# Nanobody variants against a Corallococcus DUF6310 protein

The target is a DUF6310 domain-containing protein from Corallococcus.

Target sequence: MDVLVGGVRFDALQVGVRVLWEIKTHRFDTYNDFIRRQEIEKELEQIEREQDAAAACGYGYVIGVSTQAHKDALLRANRFLNVVVTGCKR

Starting nanobody, numbered sequentially along the chain: QVQLQESGGGLVQAGGSLRLSCAASGSILSFNAVGWYRQAPGKQRELVAVIRLVDTDYADSVKGRFTISRDNAKNTVYLQMDSLRPEDTAVYYCNAYRSGRNGKEYWGQGTQVTVSS

This is the structural model for those sequences.
């Protein structure tokens, strides 16, 4: 399910608290170091664009990931990101 | 531009309490983090507490004594300071960070906290 805010797509909206979510379901923990760096670089670009769109409309922005390794990698790149491990399997 | 305005500083006896407020001119929900830093004379500015959307964190020196909280409807972040000590004397600054293409760090003007023994 997609939510459009400022022309940008988000995975979910937590309506009562005005928070937009971006969910990363990549199998990040199976990647070698080279692929992990490539994925983080791409994700940071997406995150910046989505953060800008969410902020312009007054929304908060949270990133969900599947593993602690993925969360740790994002926070090493930017310690202030709002990242949670969701634990979703599919 | 987002403006941050601190209030609630003052003179207090050791063991006392103060509550600082940081009012933002725009939505604080849009920031990745809002927090408090402090700077004593002749020392470097240090992080005191930070509140994000998903958690909070504190400097070791204030854990258990200070509590950061937020009121999104009022666009205000608070720092409740209990069991104050003379070494807590400093200018306290509100700080807000938002990542992104327009990522910026915003600072308030500071409010003085003085704890007398």
């Amino acid at each position: 399910m997609d939510v459009l805010v400022g022309g940008v797509r988000f995975d979910a909206l937590q309506v009562g608290v005005r928070v937009l979510w971006e969910i990363k379901t990549h199998r990040f923990d199976t990647y070698n170091d080279f692929i992990r760096r490539q994925e983080i670089e791409k994700e940071l670009e997406q995150i910046e664009r989505e953060q800008d769109a969410a902020a312009a409309c007054g929304y908060g922005y949270v990133i969900g990931v599947s593993t602690q390794a993925h969360k740790d990698a994002l926070l090493r790149a930017n310690r202030f990101l709002n990242v949670v491990v969701t634990g979703c399997k599919r | 531009q987002v403006q941050l305005q601190e209030s609630g500083g003052g003179l207090v006896q050791a063991g006392g309490s103060l509550r600082l407020s940081c009012a933002a001119s725009g939505s604080i929900l849009s920031f990745n983090a809002v927090g408090w830093y402090r700077q004593a004379p002749g020392k470097q500015r240090e992080l005191v507490a930070v509140i994000r959307l998903v958690d909070t964190d504190y400097a070791d020196s204030v854990k258990g004594r200070f509590t950061i909280s937020r009121d999104n409807a009022k666009n205000t972040v608070y720092l409740q300071m209990d069991s104050l000590r003379p070494e807590d004397t400093a200018v306290y600054y509100c700080n807000a960070y938002r990542s992104g293409r327009n990522g910026k760090e915003y600072w308030g003007q500071g409010t003085q906290v003085t704890v007398s023994s």

All structures and binding effects here are computational predictions, not experimental measurements.

## L29I

Q: What does L29I in the binder's CDR1 do?

A: Predicted binding is about the same, so the starting design stays. Leu29 rests against target Arg18, whereas isoleucine, which branches closer to the backbone, meets Val19 and Tyr59. The trade appears even.

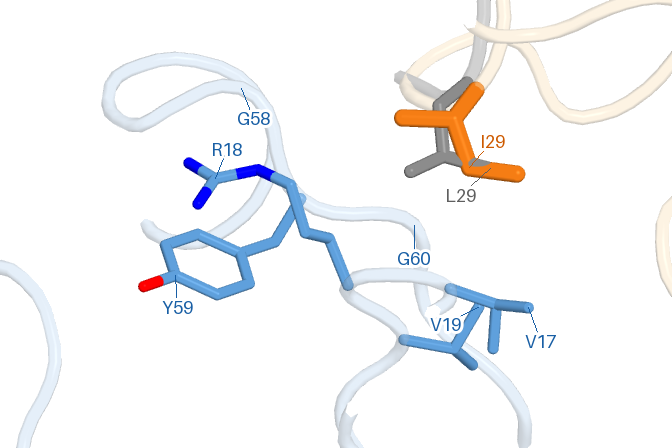
L29I near target Arg18, Val19 and Tyr59, with the old side chain gray, the new one orange and target residues blue. These views use one predicted model apiece and draw its polar contacts as dashes; the text goes by what most predictions agree on, which may be fewer bonds.

## S30F+L53H

Q: How do S30F in CDR1 and L53H in CDR2 fare together?

A: They are predicted to destabilize the complex and are dropped. Ser30 touches target Ala55, and Leu53 covers Gly60, Tyr61, Val62 and Asn82. The model cannot place the variant reliably, so neither replacement can be singled out.

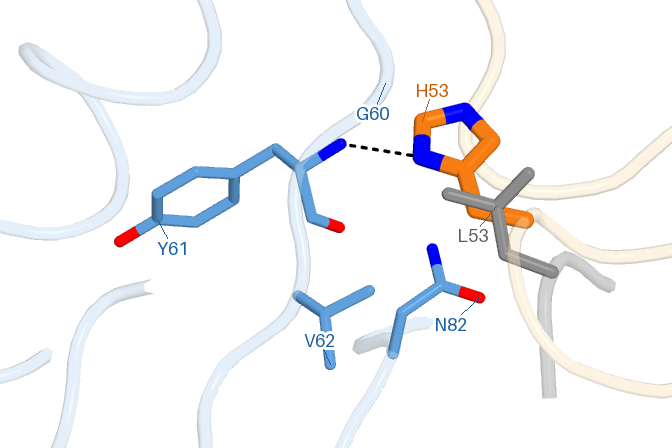
L53H with target Gly60, Tyr61, Val62 and Asn82.

## R101N+N102G

Q: What happens with R101N+N102G in CDR3?

A: Predicted binding hardly changes, and neither is kept. Binder position 101 loses its salt bridge to target Asp52 but keeps its backbone hydrogen bond there. Both new residues form backbone hydrogen bonds to target Glu48, which may compensate, while binder Leu29 leaves Arg18.

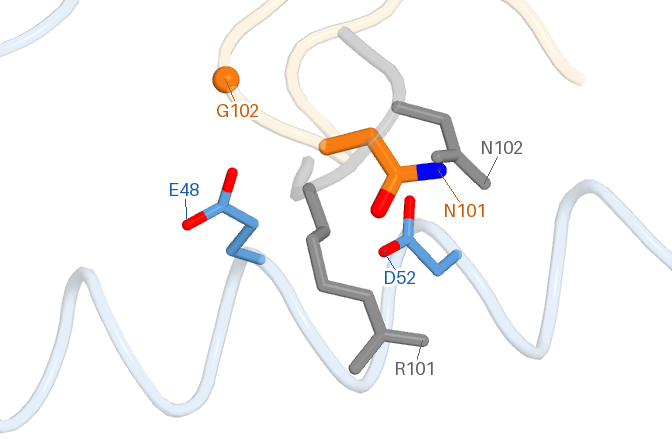
R101N+N102G with target Glu48 and Asp52.

## S30T

Q: What comes of S30T in CDR1?

A: This variant is predicted to bind more tightly and becomes the best design so far. Threonine keeps serine's contact with target Ala55, reaches Gly58 and adds a backbone hydrogen bond to Gln51. Its extra methyl group may seat the loop better against the helix, although binder Leu53 loses touch with Tyr61.

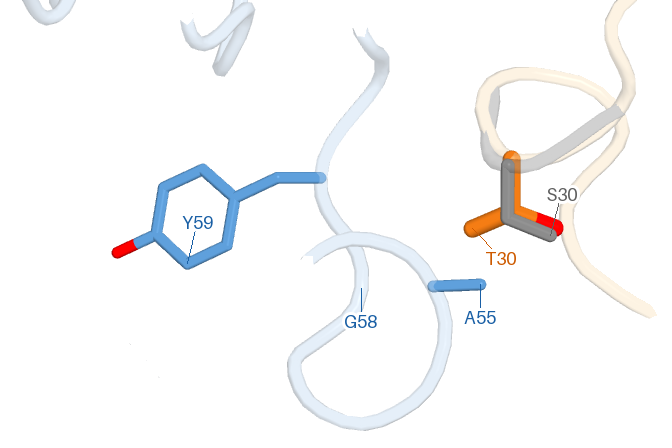
S30T with target Ala55, Gly58 and Tyr59.

## L53M

Q: How does L53M in CDR2 compare with the best design so far?

A: It is less likely to bind, by the model, so leucine stays. Methionine retains target Val62 and Asn82 but exchanges Gly60 for Val19, and binder Tyr97 loses a hydrogen bond to Asn78. The flexible, unbranched chain may fit these strands less snugly.

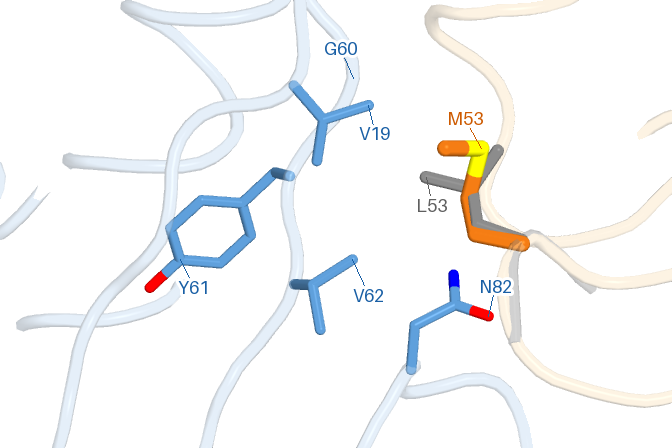
L53M with target Val19, Gly60, Val62 and Asn82.

## R52L

Q: What is the effect of R52L in CDR2?

A: It is predicted to stabilize the complex and is carried forward. Binder Arg52 touches target Phe80 and hydrogen-bonds to the Arg79 backbone; leucine gives up that bond and lies against Phe80 and Asn82. Binder Asp57 gains a salt bridge to Arg79, and binder Asn32 swaps packing against Phe80 for a bond to its backbone. Removing a positive charge near Arg79 while keeping Phe80 covered plausibly explains the gain.

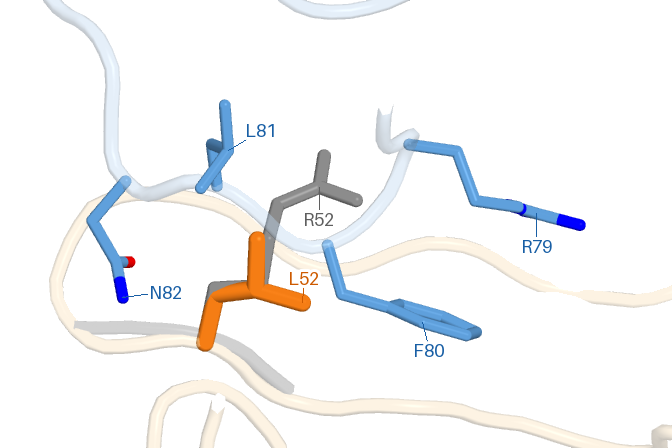
R52L with target Arg79, Phe80 and Asn82.

## D57Y

Q: What does D57Y in CDR2 change?

A: Predicted binding stays level, and aspartate is retained. Tyrosine replaces the salt bridge to target Arg79 with a hydrogen bond to its backbone and a contact with Phe80. The two arrangements seem comparable.

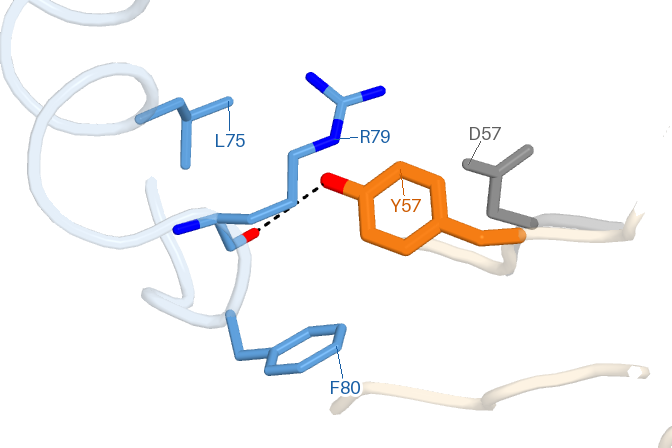
D57Y with target Leu75, Arg79 and Phe80.

## S99A+R101L

Q: How does CDR3 take S99A+R101L?

A: The variant is about as likely to bind, by the model, and is set aside. Ala99, like serine, only grazes the target. Leu101 removes a positive charge near target Arg49, touches Glu48 and keeps the backbone bond to Asp52. Binder Asn32 loses its bond to Phe80, perhaps offsetting any relief from repulsion.

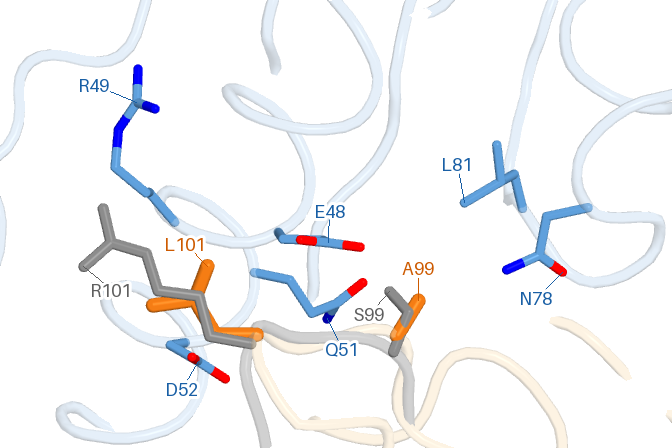
S99A+R101L with target Glu48, Arg49, Gln51 and Asp52.

## L53Y

Q: What follows from L53Y in CDR2?

A: The variant is predicted to bind more weakly and is discarded. Tyrosine keeps target Gly60 and Asn82 but trades Val62 for Val19, while binder Leu29 loses Gly60. The ring may be too bulky to settle where leucine does.

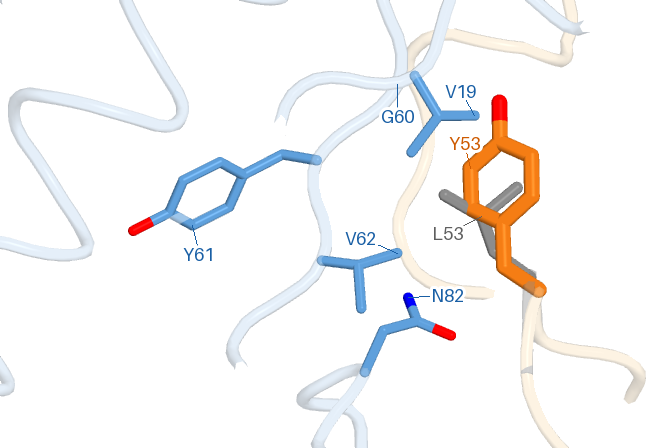
L53Y with target Val19, Gly60, Val62 and Asn82.

## L29I with Thr30 and Leu52

Q: What does L29I in CDR1 do in the best design so far?

A: Predicted stability is essentially unchanged, so leucine remains. Isoleucine contacts target Val19 instead of Arg18 and Gly60, suggesting that this patch accepts either branched shape.

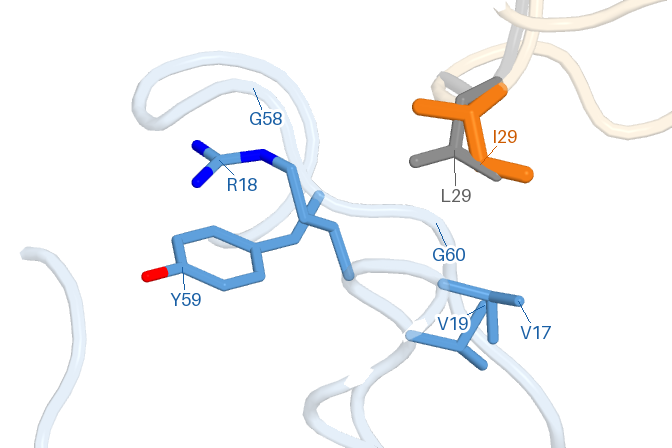
L29I with target Arg18, Val19 and Gly60.

## Y97W

Q: How does Y97W in CDR3 turn out?

A: It is predicted to destabilize the complex and is not kept. Both rings lie against target Phe80, but tyrosine hydrogen-bonds to Asn78, which tryptophan merely touches. Losing tyrosine's hydroxyl probably accounts for the cost.

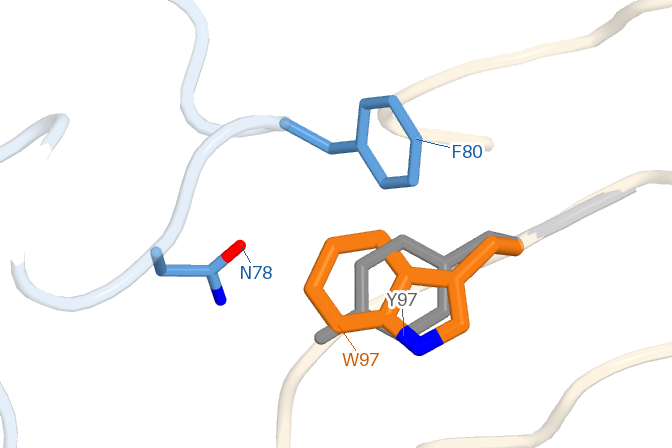
Y97W with target Asn78 and Phe80.

## L53T

Q: What about L53T in CDR2?

A: By the model, the variant is less likely to bind, and Leu53 stays. Threonine holds target Val62 and the backbone bond to Asn82 but loses Gly60. Being shorter and more polar, it probably covers the site less well.

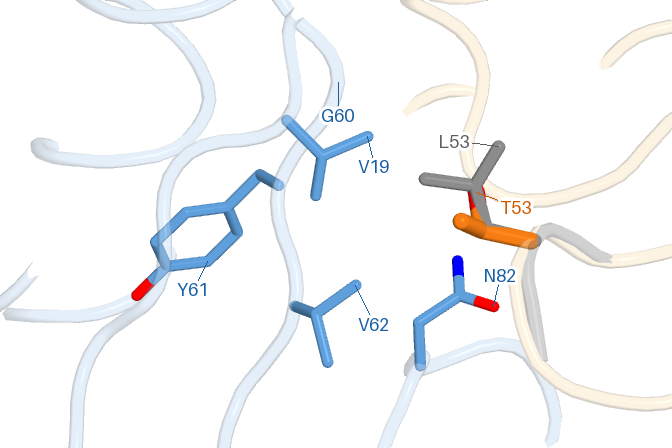
L53T with target Gly60, Val62 and Asn82.

## N32S+S99A

Q: What results from pairing N32S in CDR1 with S99A in CDR3?

A: The pair is predicted to stabilize the complex, and both join the best design so far. Ser32 preserves asparagine's hydrogen bonds to target Gln51 and Asn82 but loses the one to the Phe80 backbone. Position 99 brushes the target only lightly, before and after. These contacts do not explain the gain, and neither replacement is tested alone.

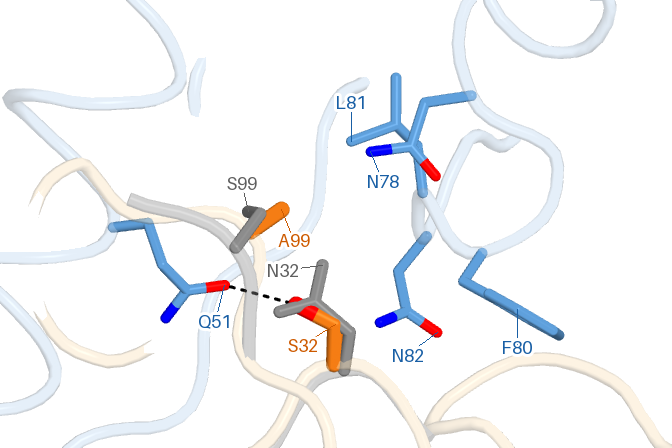
N32S+S99A with target Gln51, Asn78, Phe80, Leu81 and Asn82.

## L53G

Q: What is the outcome of L53G in CDR2?

A: The variant is predicted to bind far more weakly and is dropped. The model finds no dependable arrangement for the complex. Glycine has no side chain to cover target Gly60, Val62 and Asn82, and it may also loosen the loop.

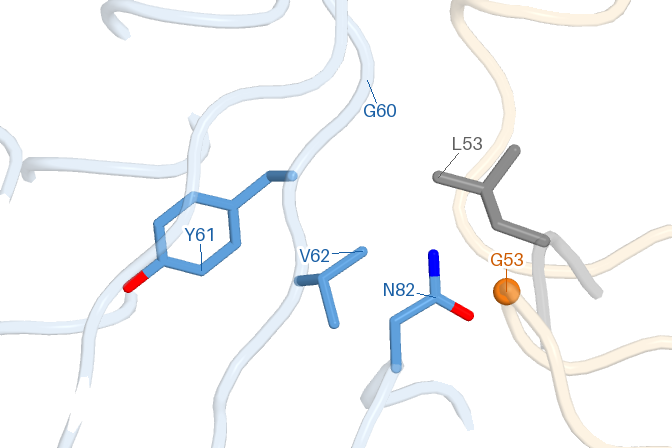
L53G with target Gly60, Tyr61, Val62 and Asn82.

## V54H+N102R

Q: How do V54H in CDR2 and N102R in CDR3 perform?

A: Together they are predicted to weaken binding, so neither is adopted. Val54 touches target Val62 and Val84 and forms a backbone hydrogen bond with Asn82; histidine only skims Asn82, and binder Leu53 loses Gly60 and Val62. In CDR3, Arg102 gains a backbone bond to target Glu48 and neighboring residues find new contacts, while Arg101 loses its bond to Asp52. Lost strand packing may outweigh the additions, but the replacements cannot be separated.

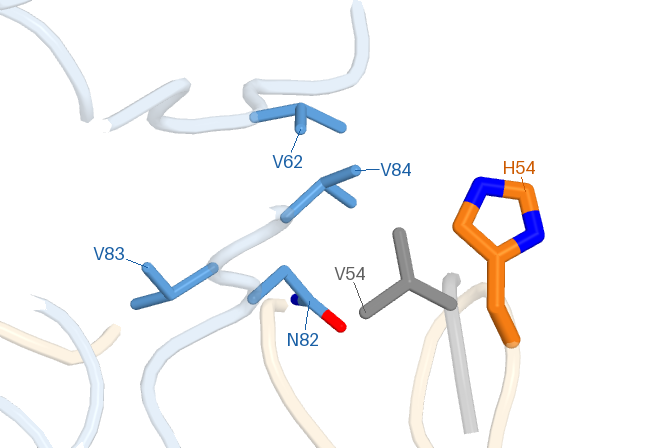
V54H with target Val62, Asn82 and Val84.

## L29T+L53Y

Q: What happens when L29T in CDR1 accompanies L53Y in CDR2?

A: The variant is less likely to bind, by the model, and is left behind. Thr29 barely reaches target Arg18 and Gly60, and Tyr53 again exchanges Val62 for Val19. Binder Arg101 gains a salt bridge to Glu45. Since L53Y alone is unfavorable, the effect of Thr29 is uncertain.

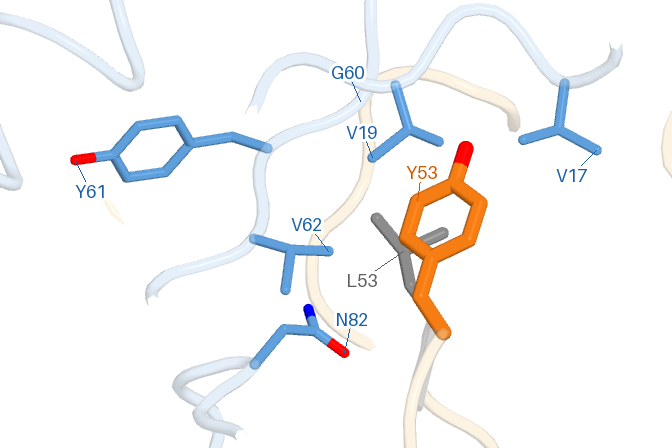
L53Y with target Val19, Gly60, Val62 and Asn82.

## D57N

Q: What does D57N in CDR2 do?

A: Predicted binding is much the same, and Asp57 remains. Neutral asparagine loses the salt bridge to target Arg79 and makes no lasting contact, which suggests that the bridge contributes little.

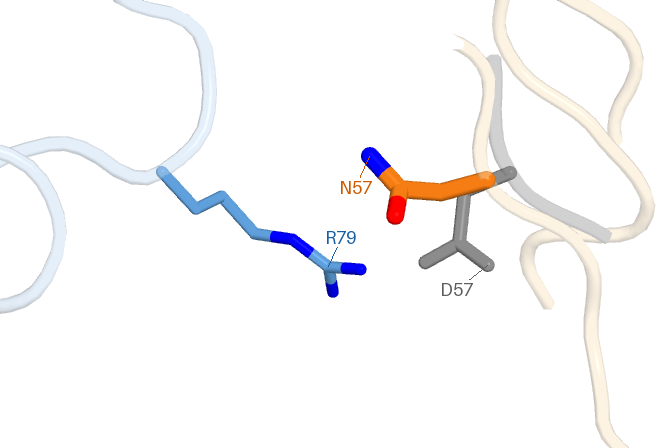
D57N with target Arg79.

## L29F+L52R

Q: How does L29F in CDR1 fare alongside L52R in CDR2?

A: The pair is predicted to destabilize the complex severely and is not kept. Phe29 adds target Val17 and Val19 to leucine's contacts. Binder Arg52 regains its bond to the Arg79 backbone but loses Asn82. Undoing the favorable R52L probably contributes, though the share due to phenylalanine is unknown.

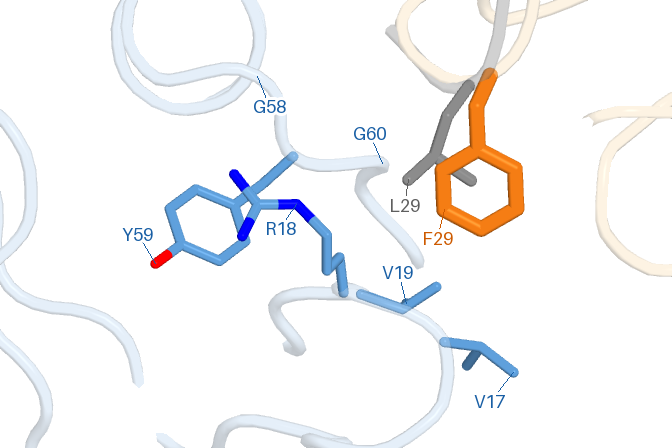
L29F with target Val17, Arg18, Val19 and Gly60.

## The resulting design

The best design overall carries S30T+N32S+R52L+S99A. It is predicted to bind far more tightly than the start, with moderate confidence in the modelled interface.

Final sequence: QVQLQESGGGLVQAGGSLRLSCAASGSILTFSAVGWYRQAPGKQRELVAVILLVDTDYADSVKGRFTISRDNAKNTVYLQMDSLRPEDTAVYYCNAYRAGRNGKEYWGQGTQVTVSS

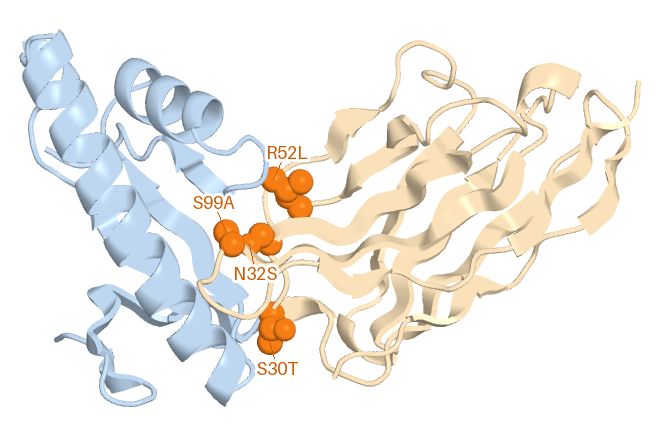
The final complex, with the target pale blue, the binder pale orange and side chains that differ from the start as orange spheres.

## What this target wants from a binder

On the target's strands, the predictions favor branched hydrophobic side chains. Binder Leu53 spans Gly60 and Val62, Val54 reaches Val62 and Val84, and both form backbone hydrogen bonds with Asn82. Around target Phe80, they favor leucine at binder position 52 and tyrosine at 97, which also bonds to Asn78. Beside the helix bearing Gln51 and Ala55, small polar residues suit CDR1: Thr30, and Ser32 when paired with Ala99.

Binder position 29 accepts leucine or isoleucine, and positions 57, 101 and 102 tolerate the changes in several variants, so their salt bridges appear dispensable. The predictions argue against arginine at 52, tryptophan at 97 and methionine, tyrosine, threonine or especially glycine at 53. Histidine at 53 or 54 is suspect too, though it appears only in paired replacements.